Designing an antibody Fv against methylglyoxal synthase

Methylglyoxal synthase is an enzyme that makes methylglyoxal from dihydroxyacetone phosphate. The site considered here is a mostly helical surface with an adjoining loop.

Target sequence: MPPKPRIALIAHDHKKDDIVAFAARHRAFLSQCELLATGTTGGRLIDEVGLDVTRMLSGPWGGDLQIGAQLAEGRVSAVVFLRDPMTPQPHEPDINALVRACDVHNVPCATNVASAELLLAGLARENGAAQAG

Starting Fv: VH: QLQLQESGPGLVKPSETLTLTCTVSGGSVIFSRSALVWIRQPPGKGLEWIGHIYSGGVTQYNPSLKSRVTVSVDTSKNQFSLKLNSVAATDTALYYCARELLRKGLDGLDIWGQGTLVTVSS VL: QSALTQPASVSGSPGQSITISCTGTSSDLISLNLVSWYQQHPGKAPELMIYKVSNRPSGVSDRFSGSKSGNTASLTISGLQAEDEADYYCSSYTGLNELVFGGGTKLTVL

This is the structural model for those sequences.
Amino acid sequence: MPPKPRIALIAHDHKKDDIVAFAARHRAFLSQCELLATGTTGGRLIDEVGLDVTRMLSGPWGGDLQIGAQLAEGRVSAVVFLRDPMTPQPHEPDINALVRACDVHNVPCATNVASAELLLAGLARENGAAQAG
Amino acid sequence: QLQLQESGPGLVKPSETLTLTCTVSGGSVIFSRSALVWIRQPPGKGLEWIGHIYSGGVTQYNPSLKSRVTVSVDTSKNQFSLKLNSVAATDTALYYCARELLRKGLDGLDIWGQGTLVTVSS
Amino acid sequence: QSALTQPASVSGSPGQSITISCTGTSSDLISLNLVSWYQQHPGKAPELMIYKVSNRPSGVSDRFSGSKSGNTASLTISGLQAEDEADYYCSSYTGLNELVFGGGTKLTVL
């Protein structure tokens, strides 16, 4: 059996409500995955959605880099990173590095809710097909 | 011990709005890591999920009912509610509220109310 | 989308073991890892018997057990007793977190 998908869930401050709602909509699938999240996002996913999440540091304190390290080690199946393109971030280089790491390692990365919905629907379909065997 | 009790009208006319309330006692309606759920059962038939609301306020609804249904929470009364618009005879059912405690391994409705019968008739 | 299919009825004699099946009509759309089973006596609310395929809540007799194989989850009741006569429903979730119930199975104890 293939290992459980490991999925990173990251959101900028103005997108945290969106990622929580997204996670709730996909709770059935996500509950069968290993989950990583940056600090505050992880806290809300645990408390409001009931998901079992490994919490990294917050983005400004290096959480994106922690996730990038696991990506580089081949340990991440997909990244959902709901970005706020309208607000400058003090850690923009870390953000850019994470997105680049997804590209380098050919890891699916969704940066908005529409893309994330398609990504998770696809992952859930693949996981369901594997479990049917 | 957490307990759930449904209340609402026994009879509703077609095309009107059904409103049901589930009163929570022995605990808080905003209990972290839980979902509050509405289920119905037409007489002599099976169980049908209507919708649920997570402690953070996020809702999901049965696609067949989504256009007509709203679930909400009133923290001041320790209640959560179901609103179903434009009812028809096929909405006649026993309506249950239930709780899923997500912390305990997920996806089981471990506490149910007694149910309240709603009849849609002219 | 896809439904969970249960037999309409099953029967057994006291002391026997019986099994109730719950089959997903499209395995890609229903997570059988999240199957729960509910017992409902006439006039009463359903009661959770099994969750996540095989786990029993506190207070549920160990005569009740759950399993899955392929696209089918099963509830097994061993040492059948008259009080087990009830309707039984399975449930699970679609990949979009939509709760689905099976059609129900009436268990008759002969």

Numbering runs sequentially along each chain. Every structure and change in binding described here is computed rather than measured, by a model that scores predicted interfaces. Each candidate is built on the running best, initially the starting Fv, and compared with it.

What does heavy-chain R33Y + D107S do? The candidate is inferior by the score. Heavy-chain R33 lies against target I46, D47 and G50 and forms a salt bridge with D47, while heavy-chain D107 pairs with target R27. Neutral replacements cannot make these charge pairs, a plausible cause of the decline, although the candidate's placement is too uncertain to confirm it.

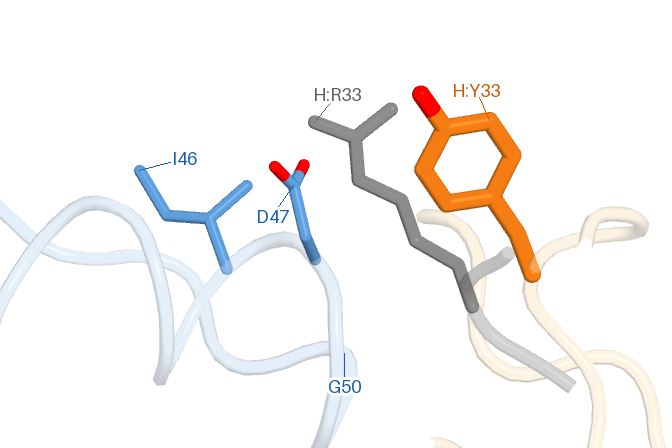
Heavy-chain R33Y overlaid on the earlier pose near target I46, D47 and G50, with the old side chain gray, the new one orange and target residues blue. Throughout, dashed lines are the polar contacts of just the one model drawn; the text goes by what most predictions agree on, which may be fewer bonds.

How does light-chain N33D + Y93R + N97P compare? By the score, it is far inferior. Originally, light-chain N33 hydrogen-bonds to target Q32, light-chain Y93 rests on target A28, and light-chain N97 bonds to the target backbone at A24 and A28. No reliable pose emerges, but proline lacks asparagine's bonding amide, and arginine may be unwelcome near target R27.

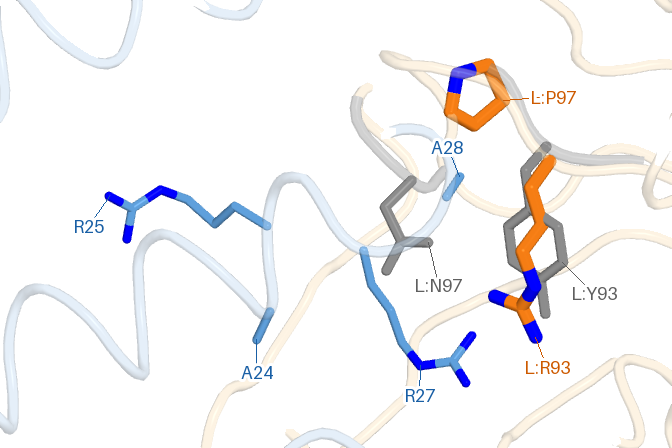
Light-chain Y93R + N97P overlaid on the earlier pose near target A24, R25, R27 and A28.

What follows from heavy-chain G56R + Q60Y + L102Y? The score puts it far below the running best. The original glycine, glutamine and leucine respectively graze target E48, lean on R25 and lean on R27. All three replacements are larger, so crowding is possible, but the model cannot place the candidate with confidence.

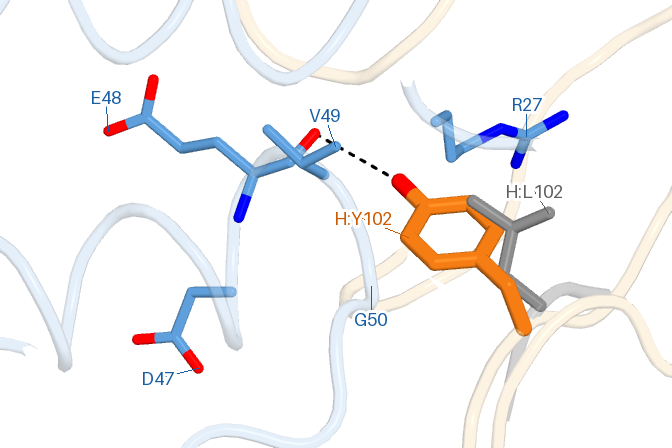
Heavy-chain L102Y beside target R27, D47, E48, V49 and G50.

How does heavy-chain L106F + light-chain D28P fare? It is about level by the score and is not kept. Phenylalanine preserves leucine's packing on target R27 and also reaches A28, without evident benefit. Neither residue at light-chain position 28 touches the target consistently.

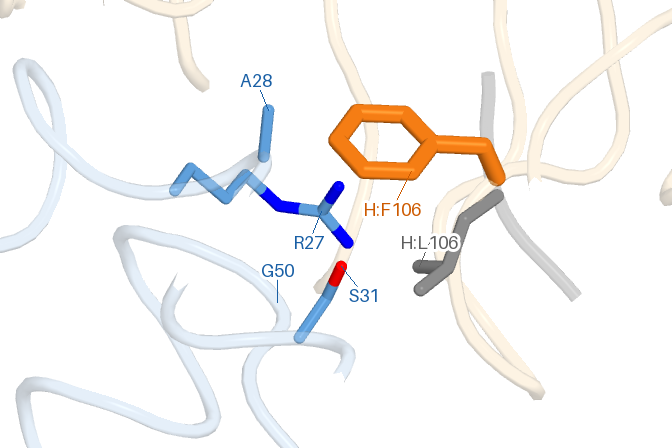
Heavy-chain L106F beside target R27, A28, S31 and G50.

What about light-chain L96W + N97L? This pair is far inferior by the score. Light-chain L96 only brushes target R25 and H26, whereas light-chain N97 hydrogen-bonds to the target backbone, which a leucine side chain cannot do. That loss or tryptophan's bulk could be responsible, though the new contacts remain uncertain.

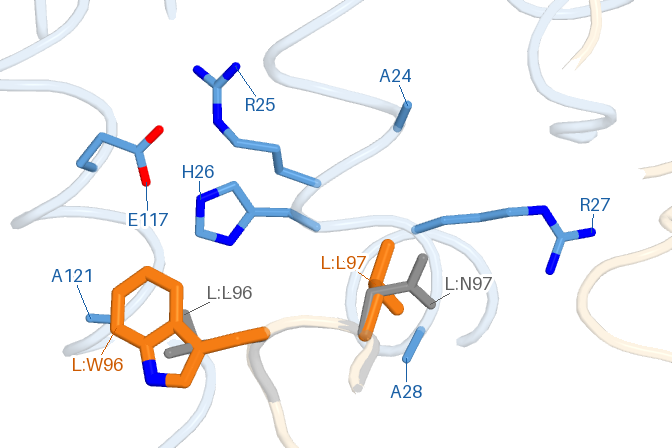
Light-chain L96W + N97L overlaid on the earlier pose near target A24 through A28.

Where does heavy-chain Y54F + light-chain L32Y land? Superior by the score, it becomes the running best. The phenylalanine retains packing on target A24 and R27 and adds V49, a suitable neighbor for a ring without a hydroxyl. Light-chain L32 has no lasting contact, but its replacement lies against target A28, F29 and Q32 and makes a backbone hydrogen bond with Q32.

Elsewhere, heavy-chain E100 gains a salt bridge with target R27, and heavy-chain G105 bonds backbone to backbone with target G50. Light-chain N97 trades its hydrogen bond to target A28 for one to R27. Broader packing probably helps, though neither substitution is tested alone.

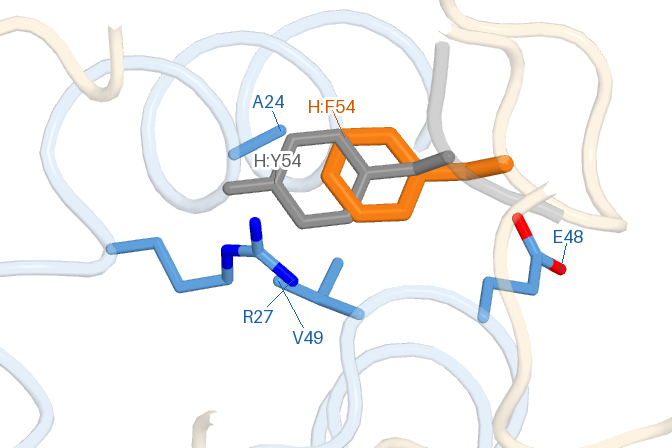
Heavy-chain Y54F beside target A24, R27, E48 and V49.

What comes of heavy-chain G56K + light-chain Y93D + G95T? The result is far inferior by the score. All three original residues touch lightly: heavy-chain G56 at target E48, and the light-chain pair along target R25 to A28. No dependable pose explains the drop, although glycines may supply room or backbone shapes that larger residues cannot.

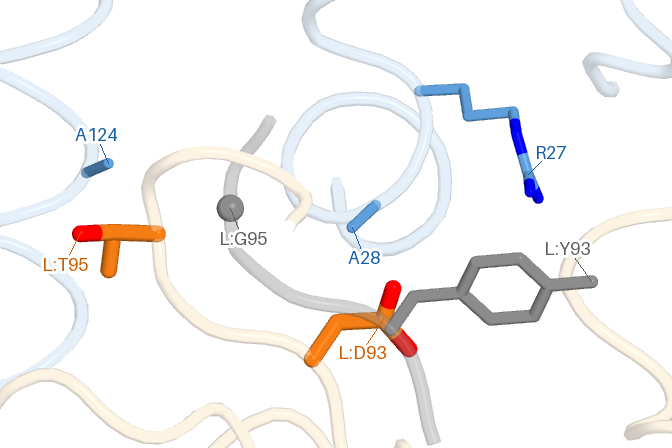
Light-chain Y93D + G95T with target R27, A28 and A124.

How does heavy-chain F31I + L106R + D107G perform? It is superior by the score, and all three substitutions carry forward. Heavy-chain position 31 still has no steady contact. The new arginine only grazes target R27, where leucine packed, and the glycine grazes it too, replacing an aspartate that has already lost its salt bridge.

Meanwhile, heavy-chain L102 gains packing on target R27 as heavy-chain F54 loses it, and heavy-chain K104 adds a backbone hydrogen bond to target G50. The benefit may therefore be indirect, arising from how the third heavy-chain binding loop settles.

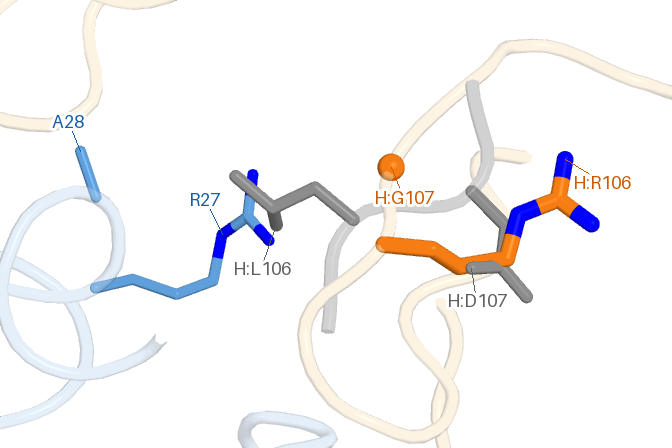
Heavy-chain L106R + D107G beside target R27 and A28.

What happens with heavy-chain S55K + Q60L? The score is essentially unchanged, so the running best stands. Lysine exchanges serine's hydrogen bond to the backbone of target D47 for a salt bridge with D47 and packing on D47 and E48. Leucine rests on target R25, giving up glutamine's bond to the A24 backbone. Light-chain N97 gains a backbone bond with target R25, but both backbone bonds to target G50 disappear, as does heavy-chain F54's packing on target V49. Gains and losses seem to cancel.

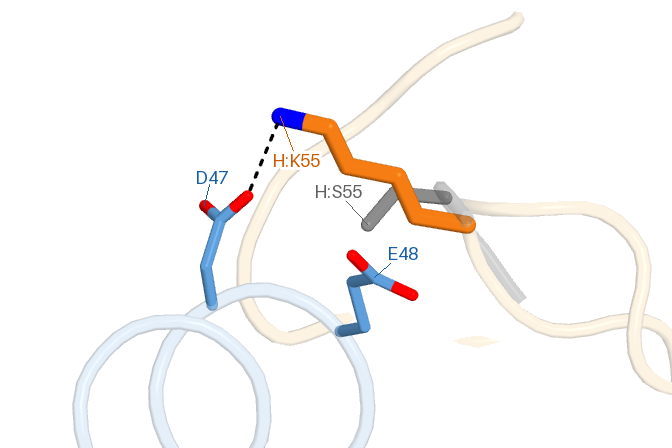
Heavy-chain S55K beside target D47 and E48.

What does heavy-chain S55K + V58I yield? Roughly equal by the score, it is set aside. Lysine again pairs with target D47, and isoleucine extends valine's packing on target A21 to V20. Light-chain Y32 loses its hydrogen bond with target Q32, perhaps offsetting those additions.

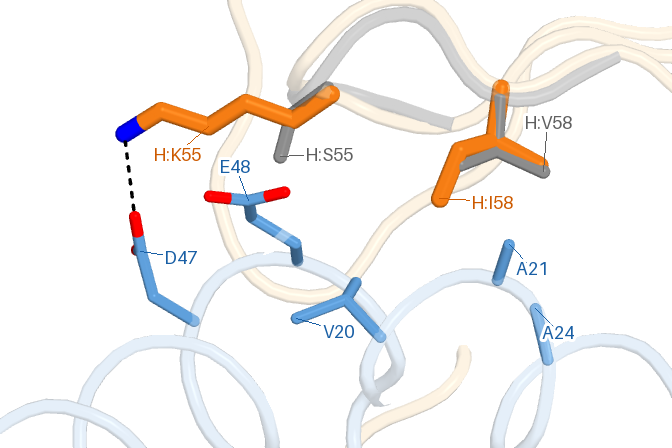
Heavy-chain S55K + V58I with target V20, A21, A24, D47 and E48.

How does heavy-chain S55K + E100D turn out? This candidate is superior by the score and takes over as the running best. Lysine meets the acidic target pair D47 and E48 as before, while the shorter aspartate loses glutamate's salt bridge with target R27. Here the lysine's contacts come without losses at unchanged positions, which may explain the gain. Neither substitution can claim it alone.

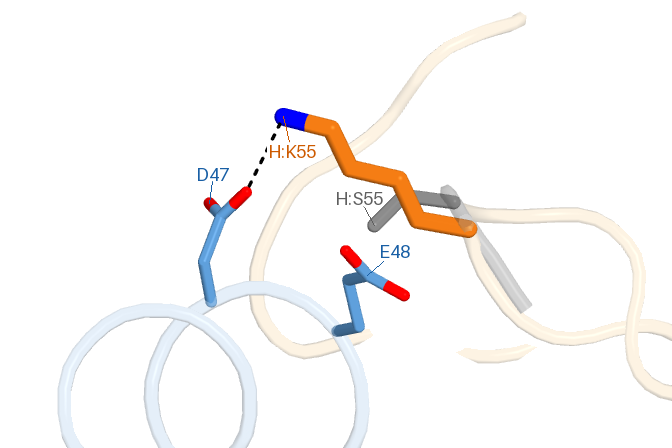
Heavy-chain S55K near target D47 and E48.

What is the effect of heavy-chain F54Y + K104G? The score rates it inferior. Tyrosine still covers target A24 and V49, and glycine keeps the backbone bond with target G50. A hydrogen bond to the target A24 backbone passes from heavy-chain Q60 to light-chain N97. These similar contacts explain little, though a hydroxyl may be costly beside nonpolar residues.

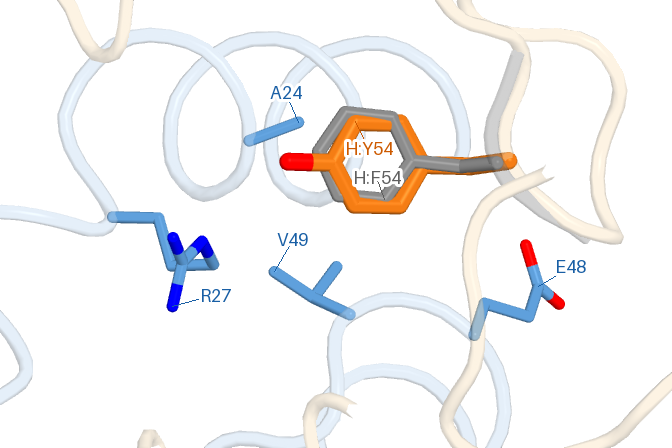
Heavy-chain F54Y beside target A24, R27, E48 and V49.

Where does heavy-chain K55S + K104G + light-chain G95S stand? It roughly ties by the score and is not adopted. Heavy-chain S55 only skims target D47 and E48, so the lysine's salt bridge appears dispensable in this combination. Heavy-chain G104 retains the bond to target G50, and light-chain S95, like glycine, brushes target R25 and H26. Tolerance of heavy-chain K104G here suggests, without proving, that F54Y drives the previous decline.

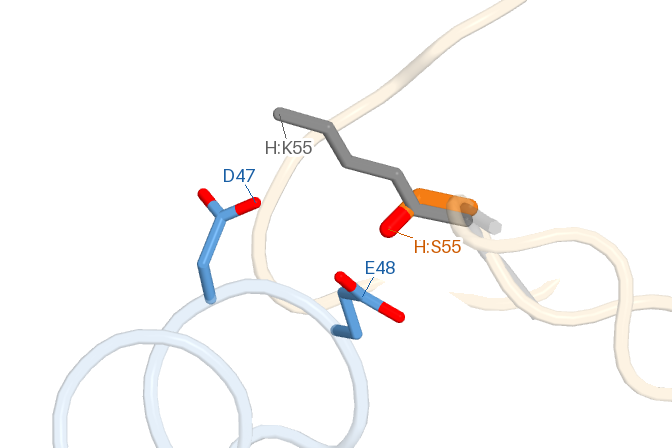
Heavy-chain K55S beside target D47 and E48.

What results from heavy-chain R106E + light-chain Y32F + Y93M? By the score, this candidate is far inferior. In the running best, heavy-chain R106 makes a backbone hydrogen bond with target R27, but glutamate holds no steady contact. Light-chain F32 loses all of tyrosine's contacts with target A28, F29 and Q32, and light-chain position 93 shifts its packing from target R27 to A28. Losing contact through both chains probably accounts for the drop.

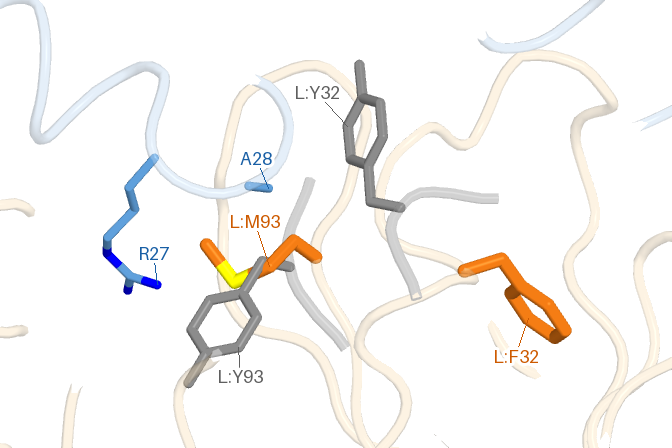
Light-chain Y32F + Y93M near target R27 and A28, with the old binder overlaid on the new pose.

The overall best carries heavy-chain F31I + Y54F + S55K + E100D + L106R + D107G and light-chain L32Y. It is far superior to the start by the score, and its interface is predicted with confidence.

Final Fv: VH: QLQLQESGPGLVKPSETLTLTCTVSGGSVIISRSALVWIRQPPGKGLEWIGHIFKGGVTQYNPSLKSRVTVSVDTSKNQFSLKLNSVAATDTALYYCARDLLRKGRGGLDIWGQGTLVTVSS VL: QSALTQPASVSGSPGQSITISCTGTSSDLISYNLVSWYQQHPGKAPELMIYKVSNRPSGVSDRFSGSKSGNTASLTISGLQAEDEADYYCSSYTGLNELVFGGGTKLTVL

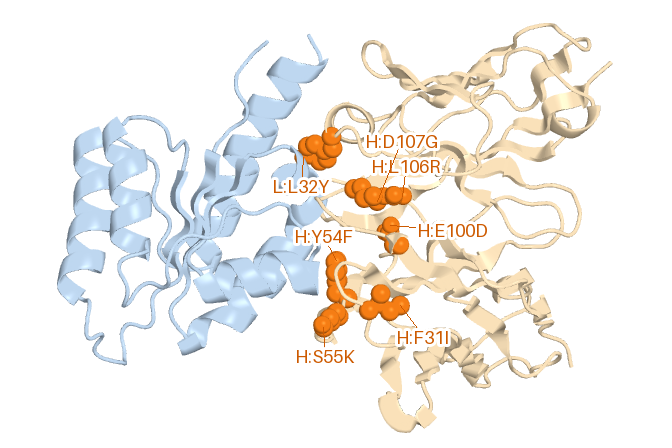
The whole final complex, with the target pale blue, the binder pale orange and side chains that differ from the start as orange spheres.

What does this target want from a binder? The predictions favor aromatic packing in two places: heavy-chain F54 on target A24 and V49, and light-chain Y32 on target A28, F29 and Q32. Near target D47 they favor basic residues, heavy-chain R33 and, less decisively, K55. Target R27 suits packing from heavy-chain L102 and light-chain Y93 plus hydrogen bonding, and needs no acidic partner. Amides at light-chain N33, light-chain N97 and heavy-chain Q60 bond to target Q32, R27 and A24 respectively, while target G50 calls for backbone contact from heavy-chain positions 104 and 105.

The predictions disfavor combinations that remove the light-chain N97 amide, replace light-chain Y32 or Y93, put a long basic residue at heavy-chain G56, or restore the hydroxyl at heavy-chain position 54. Each caution comes from grouped substitutions, so the share of any single position remains an inference.